The target was a lipocalin-like domain-containing protein from Chitinophagaceae.

Target sequence: MKRTASLRYSLIGLTAMTLVFSCTKDKDDLKKPADRILGVWNIVKETEVTYNKTTGAYKDSSSVDIPQGLFTIDFRSNGNVYTRISENGQIALDTFRYELENESLLLIDGDEYIINKFTNDHLITTDYYDDNTSNVKHTLEFKK

Starting minibinder: QDEEEIEELRRLLIMLFRLLFAMRSGGGGSSSDAKKKKKKMRRELFRELRELLKALQELEEEEEEQ

All structures and outcomes described here were computed, and none was measured in an experiment.

The first step introduced L13Q, F17S and R50N into the starting binder, whose own contacts could not be reliably modelled. After these substitutions, the binder showed a loss in predicted affinity, and the starting design remained the incumbent. The variant had no dependable pose either, so contacts could not explain the difference.

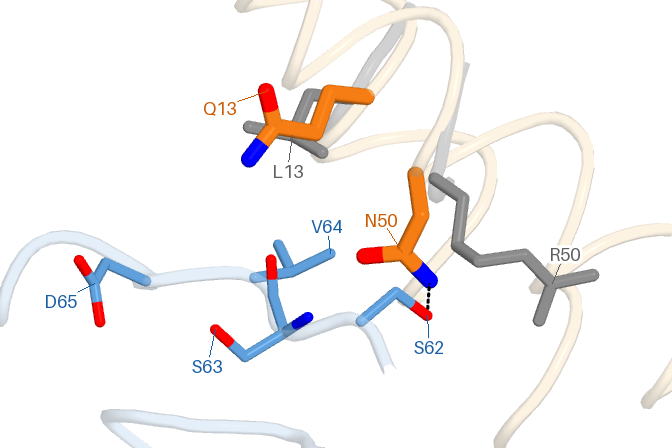
Binder substitutions R50N and L13Q near target S62, S63, V64 and D65, with the old binder overlaid on the new pose (old side chains gray, new ones orange, target residues blue). These views use one predicted model apiece and draw its polar contacts as dashes; only those that persist from model to model count as bonds in the text.

The second step made the single substitution F46W in helix 2, where the phenylalanine had no assignable contacts. Against the incumbent, predicted binding was far stronger, and W46 was carried forward. The complex now had a well-defined pose, with the tryptophan resting against target E46, I66, F71, H138 and L140. The larger indole ring probably filled this partly hydrophobic site more completely than a phenyl ring could.

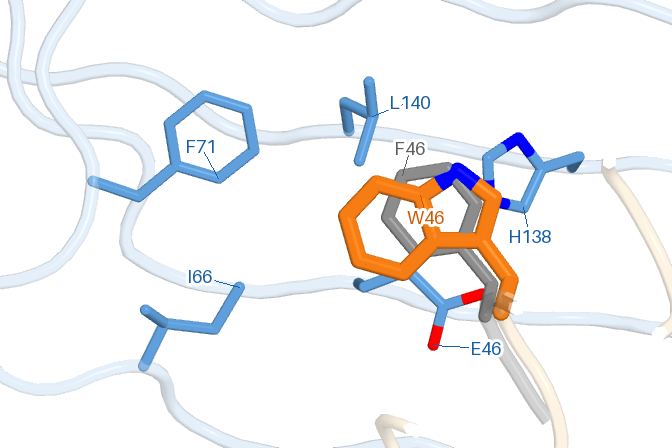
Binder F46W with target E46, I66, F71, H138 and L140.

Next came R24Q and R50Y. Binder R24, in helix 1, lay against target F96, while R50, in helix 2, formed salt bridges with target E46 and E48 and ran alongside S62, S63 and V64. Relative to the incumbent, predicted affinity was sharply lowered, and the pose became uncertain. Tyrosine cannot offer a positive charge to the glutamates, a plausible cause, although R24Q may have contributed.

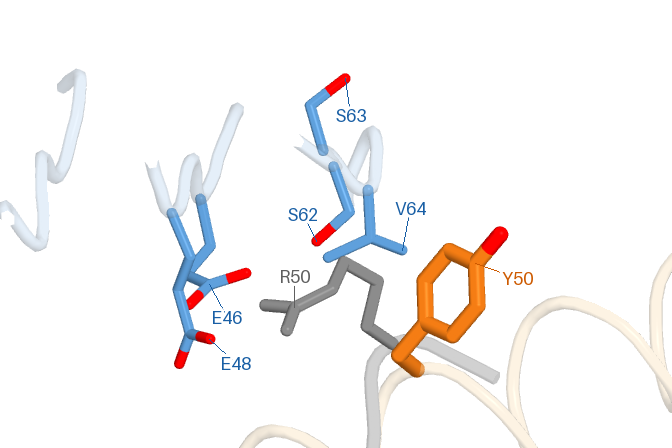
Binder R50Y with target E46, E48, S62, S63 and V64.

The binder was then changed by R10K, at a helix 1 arginine that touched target E87 and N88 and formed a salt bridge with the former. No net effect on predicted binding followed, and the incumbent stayed. Lysine reproduced these contacts, suggesting that either cation suited this loop edge. Elsewhere, the backbone of binder S25 gained a hydrogen bond to target D109.

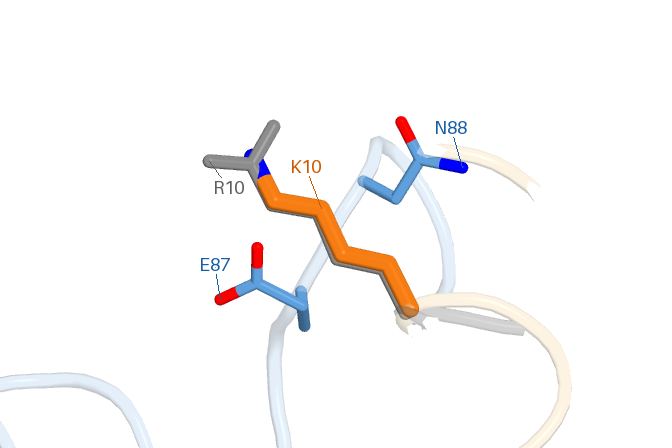
Binder R10K with target E87 and N88.

The fifth step combined F21Y, K38N and K39F. Binder F21 sat against target F71, T83, I85 and F96, K38 paired with target D111, and K39 leaned on target Y129. This variant lost much of its predicted affinity, could no longer be placed reliably, and was set aside. A hydroxyl on a largely nonpolar patch could have been costly, as could the removal of positive charge near an aspartate.

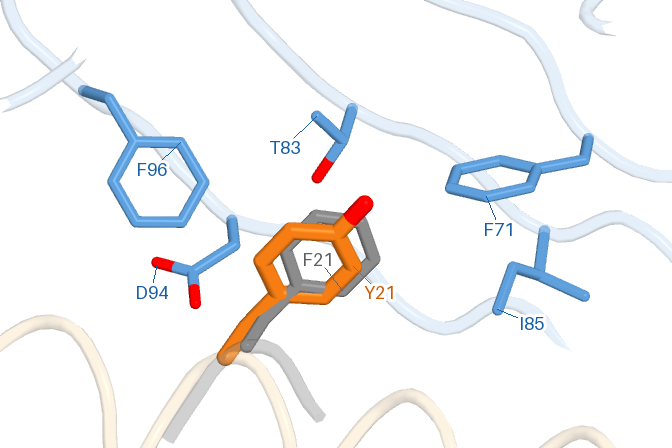
Binder F21Y with target F71, T83, I85, D94 and F96.

I14F, K54H and E63L were tried together. Binder I14 touched target I85 and E87; K54 met target V64 and hydrogen-bonded to S62 and the S63 backbone; binder E63 had no lasting partner. After these substitutions, the binder showed a gain in predicted affinity and became the incumbent.

F14 kept the isoleucine's contacts and reached on to target Q90, I91 and A92. H54 gave up only the bond to S62, and L63 remained unengaged. Among other shifts, target L70 exchanged binder L13 for F17, and binder R18 lost its hydrogen bond to the backbone of target I91. The broader coverage by F14 was the likeliest benefit, though it was not tested alone.

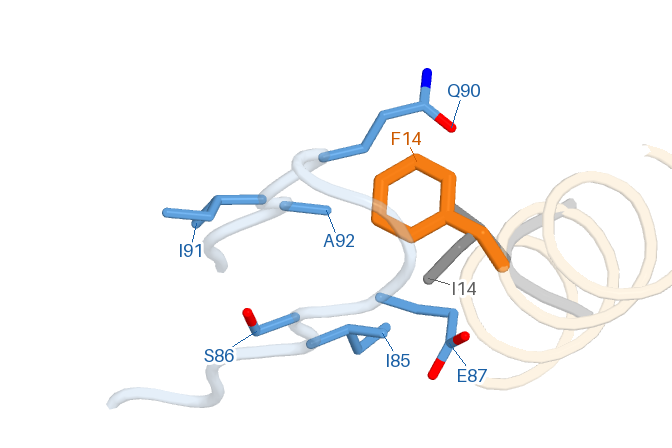
Binder I14F with target I85, S86, E87, Q90, I91 and A92.

The seventh step placed phenylalanine along helix 2 through R43F, W46F and R50F. Binder R43 formed salt bridges with target E48 and D131 and lay against Y129 and V136, W46 occupied the site by target I66 and F71, and R50 paired with target E46 and E48. Against the incumbent, predicted binding was far weaker, with no trustworthy pose. Reversing the favorable tryptophan substitution might have sufficed, and the acidic cluster had also lost its arginine partners.

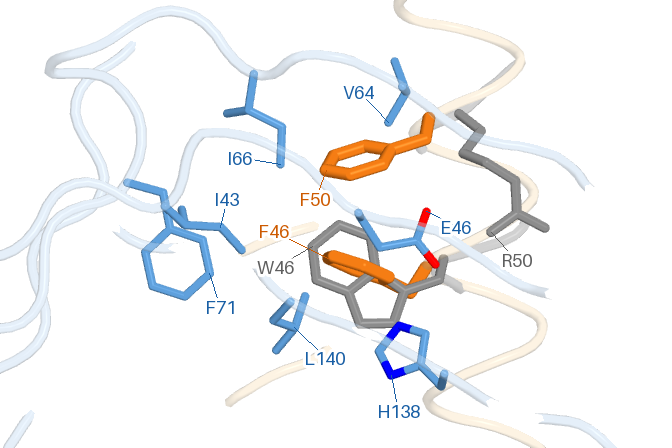
Binder R50F and W46F, overlaid on the earlier pose, with target I43, E46, V64, I66, F71, H138 and L140.

R10K was then applied to the current incumbent, whose arginine still met target E87 and N88. Predicted affinity was neither raised nor lowered, and R10 was retained. Lysine again preserved the packing and the salt bridge to E87, so the guanidinium group seemed to offer no special advantage here.

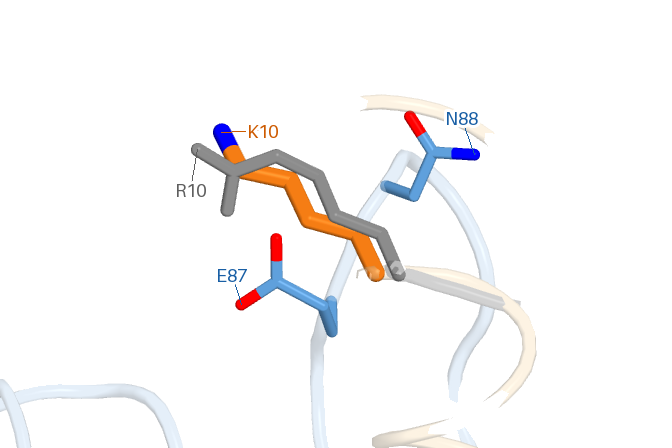
Binder R10K beside target E87 and N88.

In the ninth step the binder was changed by K39L and R42K in helix 2. K39 rested on target Y129 and hydrogen-bonded to the Y128 backbone, while R42 paired with target D111. There was no net effect on predicted binding, and neither substitution was kept. L39 still touched Y129 but lacked the hydrogen bond. K42 maintained the salt bridge, added a hydrogen bond to target Y113 and reached Y129, so small gains and losses may have cancelled.

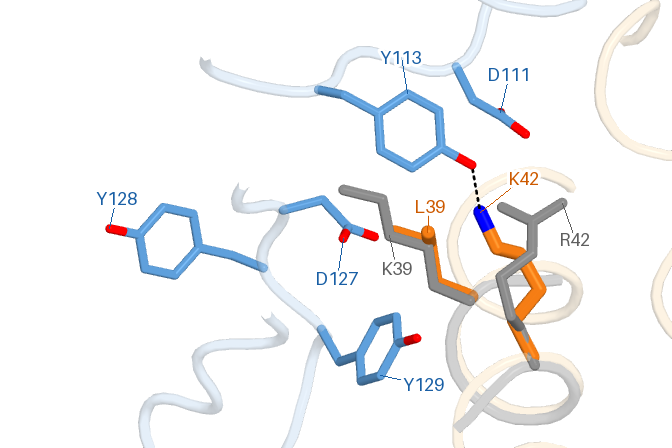
Binder R42K and K39L with target D111, Y113, D127, Y128 and Y129.

R18M and R50S followed. Binder R18 touched target A92, and R50, besides its salt bridges to target E46 and E48, hydrogen-bonded to S62. The variant lost a great deal of predicted affinity, along with its defined pose, and was dropped. Serine has neither the reach nor the charge to engage those glutamates, making position 50 the stronger suspect without clearing R18M.

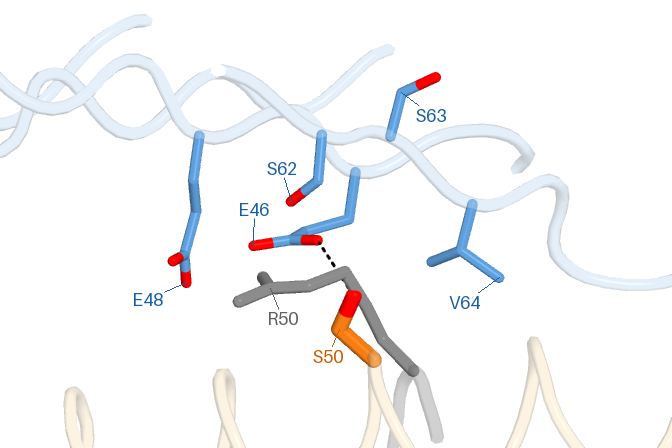
Binder R50S with target E46, E48, S62, S63 and V64.

The eleventh step paired F21L with K38R. Binder F21 now contacted target F71, T83 and I85, and K38 formed a salt bridge with target D111. After these substitutions, the binder showed a gain in predicted affinity, and both were carried forward. L21 lay against target F71, I85 and F96, while R38 kept the salt bridge. Leucine may have fitted the nonpolar patch more comfortably, or arginine may have paired better with the aspartate; the contacts did not settle which.

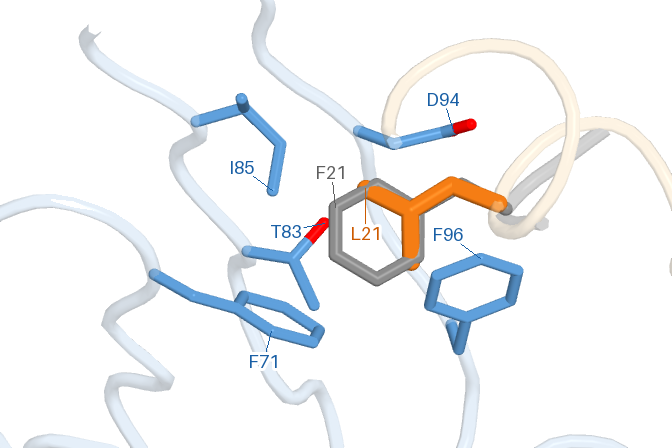
Binder F21L with target F71, T83, I85, D94 and F96.

M23A and R24I came next, in helix 1. Binder M23 had no persistent contact, whereas R24 paired with target D94 and lay against F96. Against the incumbent, predicted binding was stronger, and this variant took its place. A23 stayed clear of the target, and I24 kept only the F96 contact. Binder S25 lost its hydrogen bonds to target D109, while E7 gained one to target N88. A nonpolar neighbor may have suited F96 well enough to outweigh the lost salt bridge, though an indirect effect of alanine, which favors helices, remained possible.

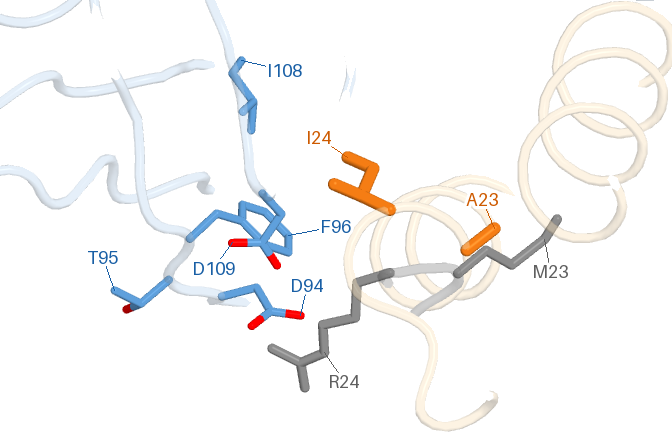
Binder R24I and M23A with target D94, T95, F96, I108 and D109.

The thirteenth step joined R10K to R11D. Binder R10 paired with target E87, and R11 only grazed target N88 and Q90. Relative to the incumbent, predicted affinity was essentially unchanged, and both arginines stayed. K10 still touched E87 and N88 but lost the salt bridge, while D11 hydrogen-bonded to N88 and Q90. Rearranging these peripheral polar contacts apparently mattered little.

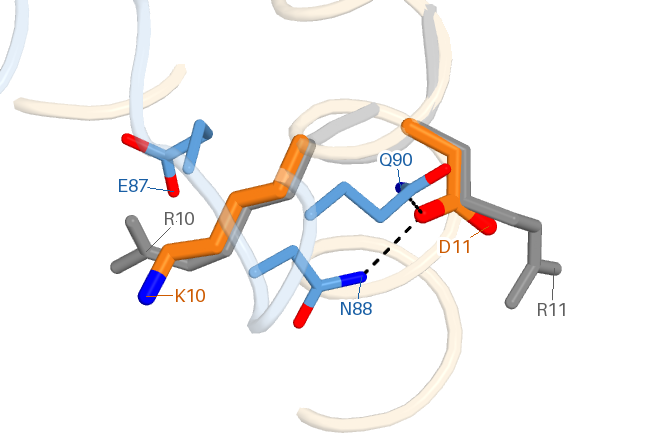
Binder R10K and R11D with target E87, N88 and Q90.

The binder was next changed by R11K, R43L and L53P. R11 had only its glancing contacts, R43 bridged target E48 and D131, and L53 lay against target V64. Severe impairment of predicted binding followed, leaving the pose unresolved and the incumbent in place. Leucine could not replace the salt bridges, and proline, lacking a backbone amide hydrogen, probably disturbed helix 2. Either could have accounted for the loss.

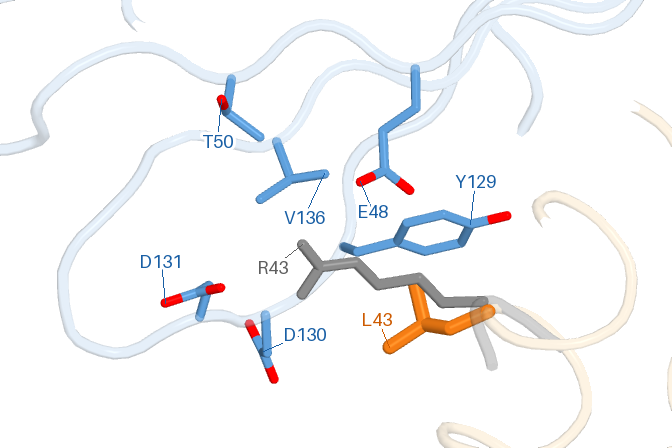
Binder R43L, overlaid on the earlier pose, with target E48, T50, Y129, D130, D131 and V136.

The fifteenth step combined R10K, L21H and R50Y. Binder R10 met target E87 and N88, L21 rested on target F71, T83 and I85, and R50 paired with target E46 and E48. This variant lost heavily in predicted affinity, had no reliable pose, and was discarded. Since R10K alone had been neutral, suspicion fell on the polar histidine in a hydrophobic patch and on the missing charge at position 50.

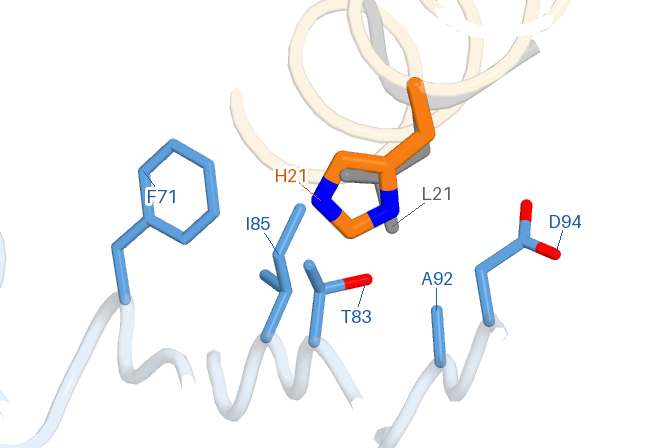
Binder L21H with target F71, T83, I85, A92 and D94.

E7S, R11D and S25R were then introduced into helix 1. Binder E7 hydrogen-bonded to target N88, R11 brushed target N88 and Q90, and S25 touched target F96. After these substitutions, the binder showed parity in predicted affinity with the incumbent, which was retained. S7 bonded to N88 through both side chain and backbone, D11 bonded to N88 and Q90, and R25 exchanged the F96 contact for a salt bridge with target D94. These extra polar interactions perhaps did little more than replace those with water.

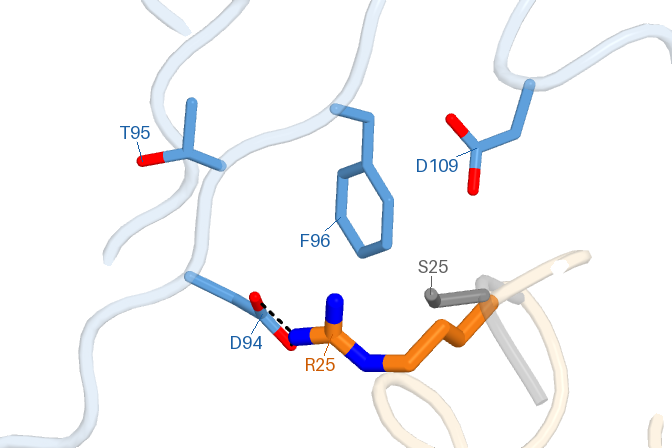
Binder S25R with target D94, T95, F96 and D109.

The seventeenth step paired R10K with F17G. Binder R10 held its salt bridge to target E87, and F17 lay against target L70, F71 and I85. Against the incumbent, predicted binding was weaker, and the variant was not adopted. K10 lacked the salt bridge, and G17 scarcely reached F71 and I85. Binder L13 and L49 picked up contacts with target L70 and F71, respectively, but W46 lost its contact with F71. Given the earlier tolerance of R10K, the probable cause was glycine, which removed a large hydrophobic side chain and tends to destabilize helices.

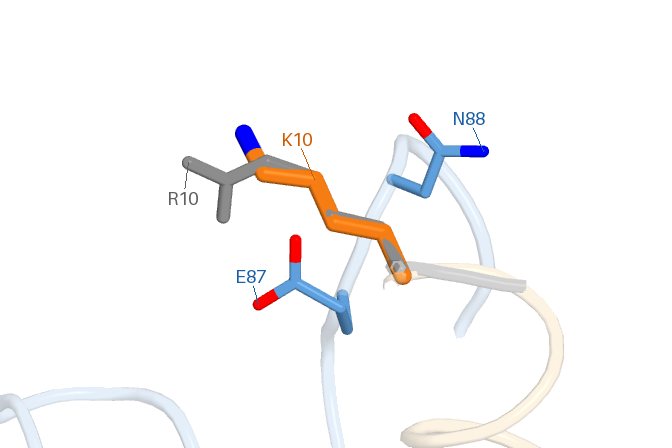
Binder R10K next to target E87 and N88.

The best design was the incumbent established in the twelfth step, carrying I14F, F21L, M23A, R24I, K38R, F46W, K54H and E63L. It had a confidently modelled interface and far better predicted binding than the start.

Final minibinder: QDEEEIEELRRLLFMLFRLLLAAISGGGGSSSDAKKKRKKMRRELWRELRELLHALQELEEELEEQ

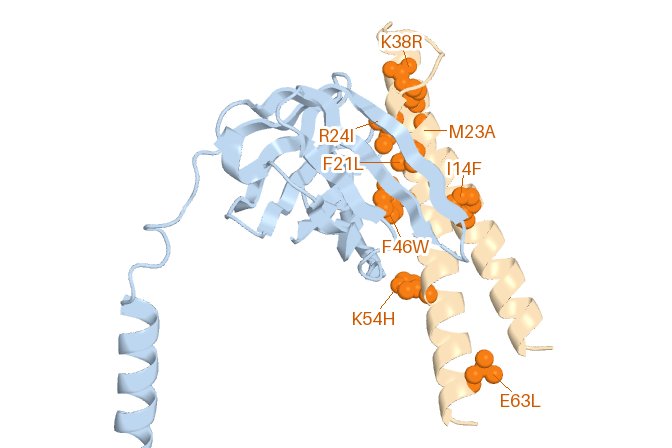
The final complex, with the target pale blue, the binder pale orange and side chains that differ from the start as orange spheres.

For this target, the predictions favored tryptophan at binder position 46, against target I66, F71, H138 and L140; it was the only gain traced to a single substitution. They also favored a nonpolar face on helix 1, with F14, F17, L20, L21 and I24 covering the surface formed by target L70, F71, I85, A92 and F96. On helix 2, they favored arginines at 43 and 50 for target E46, E48 and D131, and either arginine or lysine at 42 for target D111. Binder positions 7, 10, 11 and 25 tolerated the polar alternatives tried.

The changes to avoid were a return to phenylalanine at 46, uncharged residues at 43 or 50, glycine or serine at 17, tyrosine or histidine at 21, and proline at 53. Apart from position 46, these cautions were inferred from variants carrying several substitutions at once.